Scientist: The surface our nanobody covers spans strands, loops and a helical stretch of a NUDIX domain-containing protein from Bacteroidota.

The target sequence is: MERAPQFNVRVYGLLIDSARRVLVSDEFIRGAYFTKFPGGGLEFGEGTRDCLKREFMEETGLDVQIGSHIYTTDFFQISAFNNKDQIISIYYFVHAAEPVNLVTHHVPFAFEPWQVADNNGTAEAFRWIGWDELTVDTVSLPIDKVVVSIVTSGQVTLPWE

The starting nanobody is: EVQLLESGGGEVQPGGSLRLSCAASGFTISPYFMSWYRQAPGKQREWVSTIYRNGNTLYAESVKGRFTISRDNAKNTLYLQMSSLRAEDTAVYYCATLSPATDDDDPGGYIFYWGQGTLVTVKP

A model of the two together, with the target as the first chain:
């Protein structure tokens, strides 16, 4: 008996500081390297803003405030591997009290060799990206590239406007 | 079975042009993101371009203005028109799509599905 298709709702945040830098996460996951915005899966029994606060606390240790909505995916893609699940991704602007108490790096994927030696392991490192340096190349996933395109093209009100 | 089969690679002089094709079988491409990636010897695979369901396109800065992604949903085929080719464009080119995953550890809730690749060589 095939299981029923499910929605997988994911929530991500563009944390921007007063210097107009956006926080990204460099990750090593299952043998591959990705740059993403922090966030994760919505759990049953929480709202999307609560989810994003929880994910930021889990990933960064920061207690954040959730700002305005940026984008919710409005296109459909199904699994080609019989999973039949559908992804909905939701993006918000995010603010944290300054100074932001988080270890960050200046180079992409600042991992020690042992952190990436095991393809079953994971690693994560944070970077600030100056707003004027943010491009669709900065992030890895096609949906994140759409969000970068939206926020850098004047389609939404930025948090300092 | 889901398959992505790239073709159209070959040798070309600097400044030349090539058109890559990616024929999909086992699924219909129209509801998917379709992307091109490339991998030079000894380097990580890098993103080149994506075409979205609504027809919007995005390009890596290194290829913007020189490459054009397109698709023909009736032929179930993705294309990459490459022009003004340079030595640094030499790579194996892959078409790809994303499929939703059930594992929360996958990036953004997706996994990539890749073709076998087609080699593009731009002579020095």
């Amino acid at each position: 008996m095939e299981r029923a298709p499910q929605f997988n709702v994911r929530v991500y945040g563009l944390l921007i500081d007063s210097a107009r830098r956006v926080l990204v996460s460099d990750e090593f996951i299952r043998g591959a390297y990705f740059t993403k915005f922090p966030g994760g899966g919505l759990e049953f029994g929480e709202g999307t803003r609560d989810c994003l606060k929880r994910e930021f606390m889990e990933e960064t240790g920061l207690d954040v405030q959730i700002g305005s909505h940026i984008y919710t995916t409005d296109f459909f893609q199904i699994s080609a591997f019989n999973n039949k699940d559908q992804i909905i991704s939701i993006y918000y602007f995010v603010h944290a009290a300054e100074p932001v108490n988080l270890v960050t790096h200046h180079v992409p994927f600042a991992f020690e060799p042992w952190q990436v030696a095991d393809n079953n392991g994971t690693a994560e490192a944070f970077r600030w990206i100056g707003w004027d340096e943010l491009t669709v190349d900065t992030v890895s996933l096609p949906i994140d590239k759409v969000v970068v395109s939206i926020v850098t093209s004047g389609q939404v009100t930025l948090p300092w406007e | 079975e889901v398959q992505l089969l790239e073709s159209g690679g070959g040798e070309v002089q600097p400044g030349g042009s090539l058109r890559l094709s990616c024929a999909a079988s086992g699924f219909t491409i129209s509801p998917y993101f379709m992307s091109w990636y490339r991998q030079a010897p000894g380097k990580q695979r890098e993103w080149v371009s994506t075409i979205y369901r609504n027809g919007n396109t995005l390009y890596a800065e290194s290829v913007k203005g020189r490459f054009t992604i397109s698709r023909d949903n009736a032929k179930n085929t993705l294309y990459l028109q490459m022009s003004s080719l340079r030595a640094e464009d030499t790579a194996v080119y892959y078409c790809a799509t994303l499929s939703p995953a059930t594992d929360d550890d996958d990036p953004g809730g997706y996994i990539f599905y890749w073709g076998q690749g087609t080699l593009v060589t731009v002579k020095p």

What is that surface like?

Colleague: It is largely hydrophobic, including the target's F75 to F81 loop and helical residues P142, I143 and V146, with charges at R10, R30, D137 and K145. Every structure here is predicted, and every binding outcome is computed from those structures, not measured.

Scientist: Take R53S+S99G. In the binder, R53 of CDR2 grazes target F76, while S99 of CDR3 hydrogen-bonds to target S79 and the A80 backbone. What happens?

Colleague: It is a predicted gain, and both mutations are carried forward. The binder shifts: S53 hydrogen-bonds to the target's F76 backbone, N54 meets target F75, and G99 only brushes target A80. A short serine may let CDR2 settle closer, but neither mutation is tested alone.

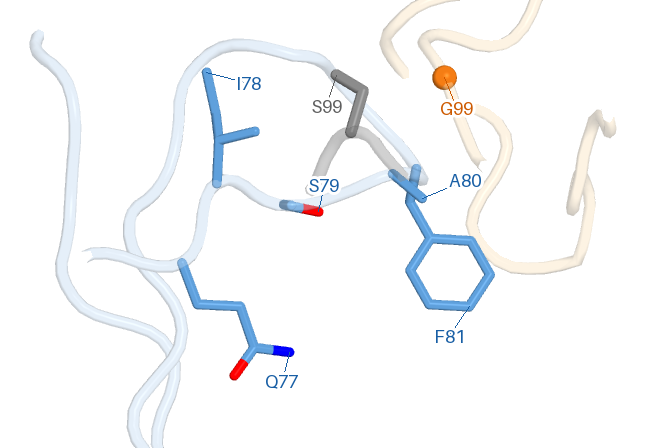
S99G beside the target's Q77 to F81 stretch, with the old residue gray, the new orange and the target blue. Throughout, dashed lines are the polar contacts of just the one model drawn; the description keeps to bonds found in a majority of the models.

Scientist: What about P31M+Y32N+G99L? In CDR1, P31 rests on target F76 and Y32 contacts target I78 and N83; G99 skims target A80.

Colleague: Predicted binding is about the same, so nothing is kept. M31 adds packing and a backbone hydrogen bond with target I78, N32 bonds to target Q77, and L99 lies against target A80 and F81. These may just offset the lost tyrosine contacts.

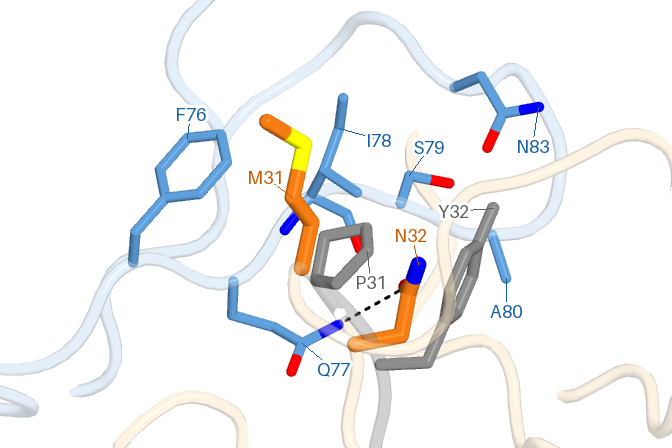
P31M+Y32N near target F76, Q77, I78 and N83.

Scientist: And Y52M+N54S+Y110F? CDR2's Y52 lies against target F75, P142 and V146 and hydrogen-bonds to the P142 backbone. N54 touches target F75, and CDR3's Y110 covers target I29, F34 and L141.

Colleague: The predicted loss is large. No reliable arrangement of the complex emerges, so new contacts are unknown. Losing the ring and hydroxyl of Y52 is one plausible cause.

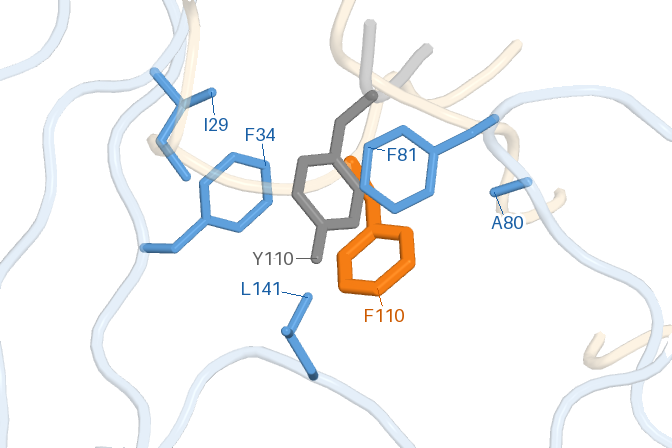
Y110F laid onto the earlier pose, near target I29, F34 and L141.

Scientist: Y52F+S53G+G99Y changes that same tyrosine, the serine bonded to target F76 and the glycine by target A80. How does it fare?

Colleague: It is a far poorer predicted binder, and its placement is uncertain. Phenylalanine keeps the ring but cannot make the tyrosine's hydrogen bond. That may matter, as may losing the S53 hydroxyl or crowding position 99.

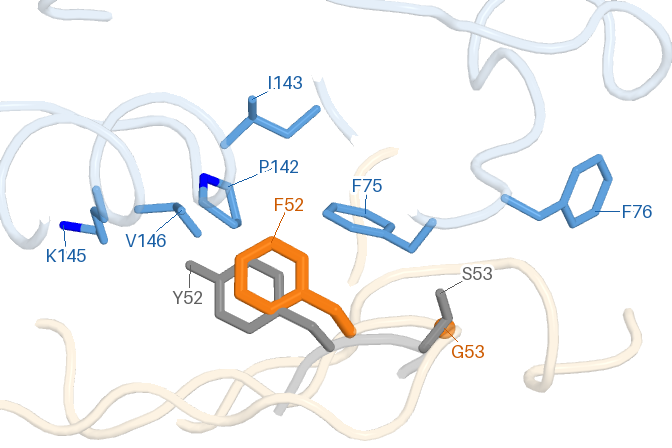
Y52F+S53G with target F75, F76, P142 and V146.

Scientist: In Y32V+P100A+Y110S, Y32 starts against target I78 and N83, CDR3's P100 grazes target A80, and Y110 sits on target I29, F34 and L141. What is the result?

Colleague: The calculation favors it, and it becomes the best design so far. The binder repositions, with V32 against target I78 and A80, while A100 and S110 make no lasting contact. Compact valine may suit that nonpolar patch, though the trimmed CDR3 could also contribute.

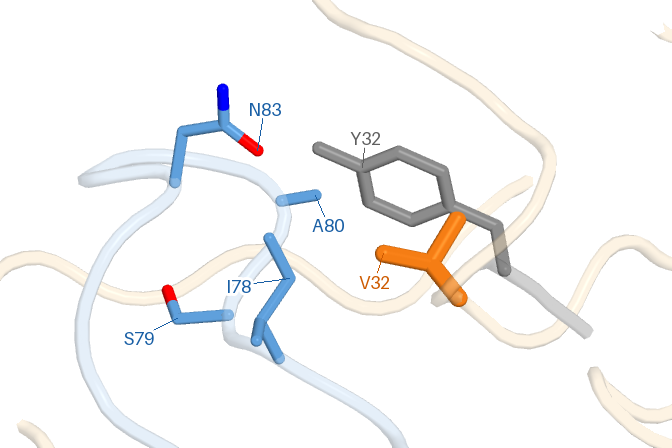
Y32V beside target I78, A80 and N83.

Scientist: What of V32I+G109E+Y113I? V32 has those contacts; in CDR3, G109 brushes target R30 and Y113 leans on target F81.

Colleague: The prediction hardly moves, and the mutant is set aside. I32 keeps valine's partners, suggesting either branched side chain fits. Neither E109 nor I113 holds a contact, so the Y113 ring seems dispensable here.

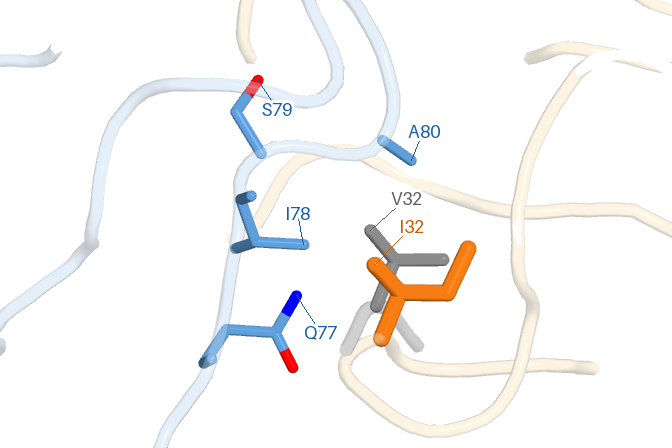
V32I next to target I78 and A80.

Scientist: How about Y52L+S53Y+G108S? Y52 and S53 both bond to target backbone, while CDR3's G108 has no regular partner.

Colleague: It is predicted to bind far worse. L52 retains only target V146, Y53 reaches target D74 and F75, and the shifted binder loses CDR1 contacts with target I78 and A80. Reshaping CDR2 may pull the neighboring loop out of place.

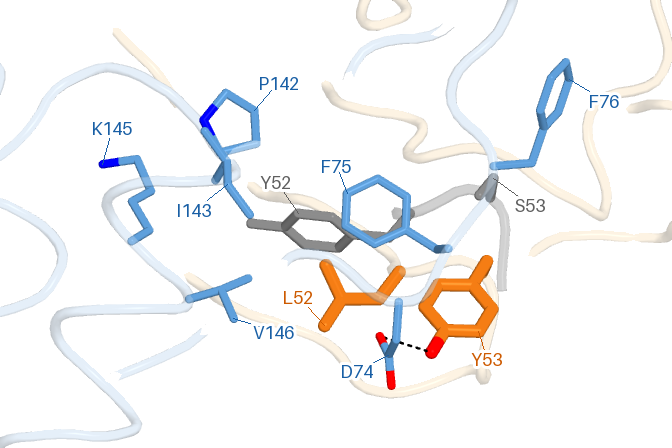
Y52L+S53Y with target D74, F75, P142 and V146.

Scientist: And Y52L+A100K? Y52 bridges the target's loop and helix, and A100 touches nothing consistently.

Colleague: This mutant is strongly disfavored by the calculation. The binder moves, leaving L52 only skimming target F75, P142 and V146, and K100 grazing target F81. Leucine probably lacks tyrosine's reach, though the lysine may share the blame.

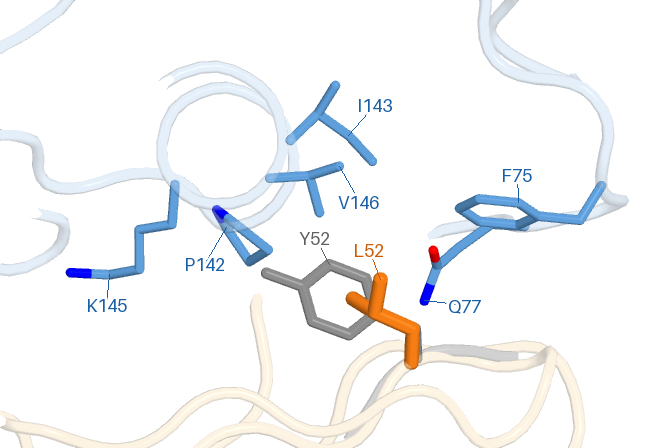
Y52L facing target F75, P142 and V146.

Scientist: L98V+D105Y+S110R lies within CDR3. L98 lightly touches target F81 and L141, D105 brushes target N8, and S110 has no stable contact. What follows?

Colleague: It is predicted to stabilize the complex and is now the best design so far. V98 sits against target P142, Y105 both packs against and hydrogen-bonds to target R30, and R110 grazes target F81. Binder D104 also bonds to target S79. Firmer contacts replacing marginal ones probably explain the combined gain.

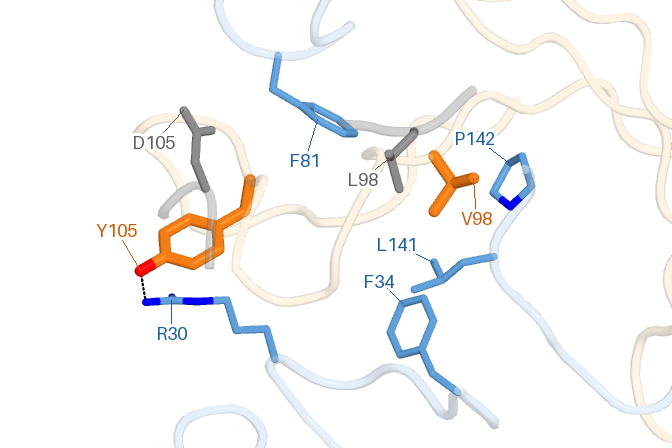
L98V+D105Y near target R30 and P142, with the old binder laid onto the new pose.

Scientist: Consider G99L+R110G+F112M. G99 skims target F81, L141 and P142, R110 brushes target F81, and CDR3's F112 rests on target F34.

Colleague: That brings a large predicted loss. L99 meets target A80, but the binder shifts, M112 scarcely reaches target F34, G110 holds no contact, and binder D106 and Y113 leave target F81. G99L is tolerated in an earlier mutant, so its effect may depend on the surrounding loop.

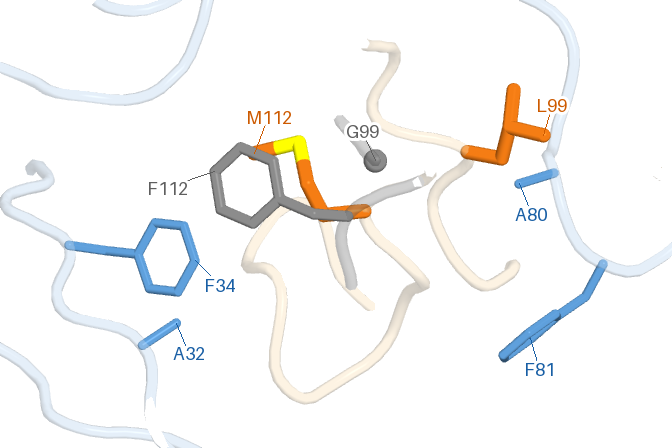
G99L+F112M with target F34, A80 and F81.

Scientist: What does S53Y+N54I+Y113F do? S53 now bonds to target F76 and Q77, N54 contacts target F75, and Y113 meets target F81.

Colleague: It is predicted to destabilize the complex greatly, with no dependable geometry to inspect. Both mutants carrying S53Y fare badly, hinting that a ring fits poorly there, although neither isolates it.

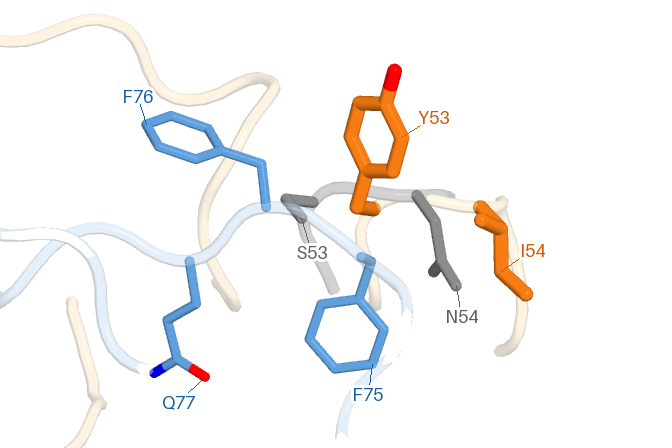
S53Y+N54I beside target F75, F76 and Q77.

Scientist: And Y52N+D103I+I111V? Y52 bonds to target P142; in CDR3, D103 forms a salt bridge with target R10, and I111 lies on target I29, R30 and F34.

Colleague: Predicted binding is much worse, and the binder cannot be placed with confidence. Asparagine is polar but lacks tyrosine's broad face, and isoleucine cannot form a salt bridge, so either could be costly.

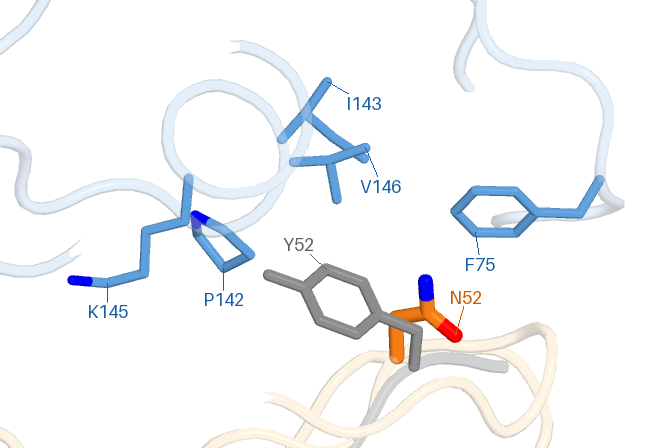
Y52N laid onto the earlier pose, near target F75, P142 and V146.

Scientist: Y52E+V98Y+D103E replaces two residues touching target P142 and the partner of target R10. How does it compare?

Colleague: The calculation heavily disfavors it and gives no trustworthy pose. E103 preserves the charge, so likelier causes are a carboxylate on the hydrophobic patch at binder position 52 or excess bulk at 98.

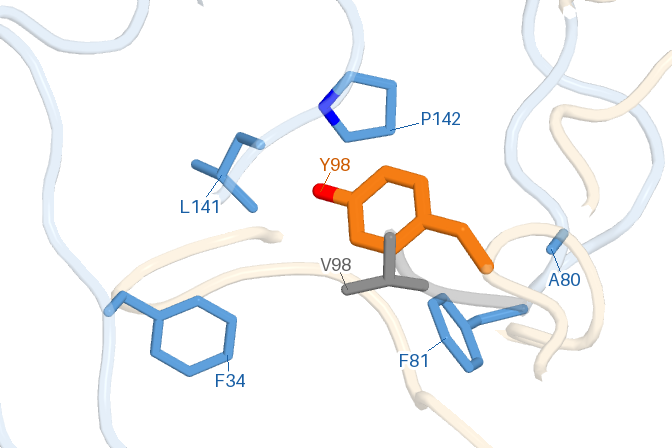
V98Y laid onto the earlier pose, near target F81, L141 and P142.

Scientist: What about Y59M+I111D+F112P? CDR2's Y59 grazes target V136, I111 covers target I29, R30 and F34, and F112 shares F34.

Colleague: It is a predicted tie, so the best design so far stands. M59 still grazes target V136, D111 forms a salt bridge with target R30, and P112 meets target F81. Binder Y105 loses its packing against R30, and D106 and Y113 theirs against F81, so the trades may cancel.

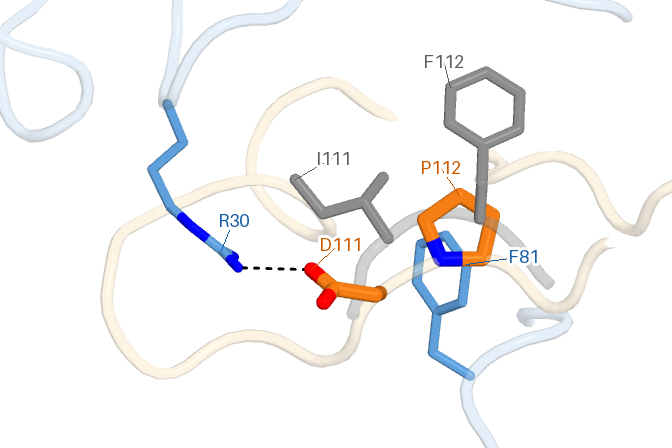
I111D+F112P near target R30 and F81, with the old binder laid onto the new pose.

Scientist: And Y52L+G99V+F112M? Y52 spans target F75, P142 and V146, G99 skims target F81, L141 and P142, and F112 contacts target F34.

Colleague: It is a poorer predicted binder, though the drop is smaller than for the other Y52L mutants. L52 touches tyrosine's partners only faintly, V99 brushes target F81 and L141, and M112 keeps target F34. Looser packing and the missing hydrogen bond at 52 are the likely cost.

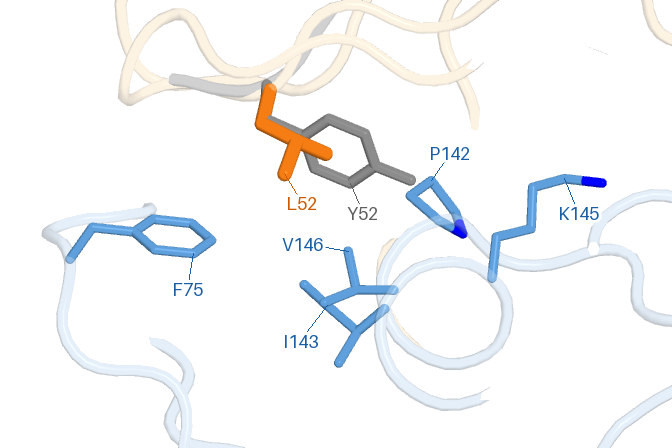
Y52L among target F75, P142, I143 and V146.

Scientist: Which design comes out best overall?

Colleague: The one carrying Y32V+R53S+L98V+S99G+P100A+D105Y+Y110R. It is predicted to bind far better than the start, with a confidently modelled interface.

Its sequence is: EVQLLESGGGEVQPGGSLRLSCAASGFTISPVFMSWYRQAPGKQREWVSTIYSNGNTLYAESVKGRFTISRDNAKNTLYLQMSSLRAEDTAVYYCATVGAATDDYDPGGRIFYWGQGTLVTVKP

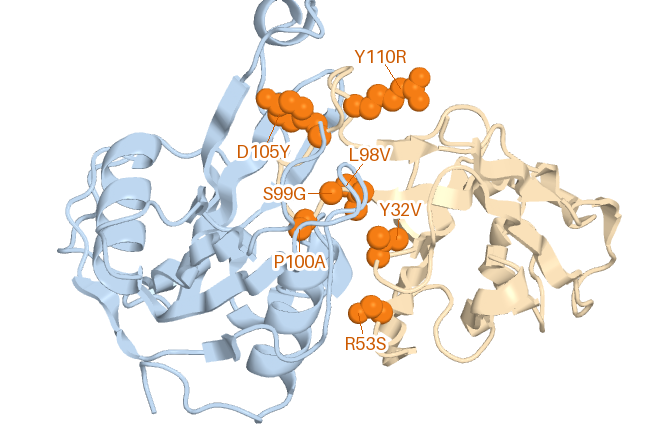
The whole final complex, with the target pale blue, the binder pale orange and side chains differing from the start as orange spheres.

Scientist: So what does this target want from a binder?

Colleague: The predictions favor tyrosine at binder position 52, covering target F75, P142 and V146 while bonding to the P142 backbone, and a small hydrogen-bonding residue at 53 for target F76 and Q77. They favor compact hydrophobic side chains at 32, against target I78 and A80, and at 98, against target P142. Binder F33, W47 and L58 also cover the helical patch, but are never varied. In CDR3, the favored design offers an acid at 103 to target R10 and a tyrosine at 105 to target R30, while 111 to 113 seem more adaptable.

The calculations argue against replacing Y52 or putting a large ring at 53, and suggest caution with bulk at 99. Because the mutations come in groups, each single-position preference remains an inference.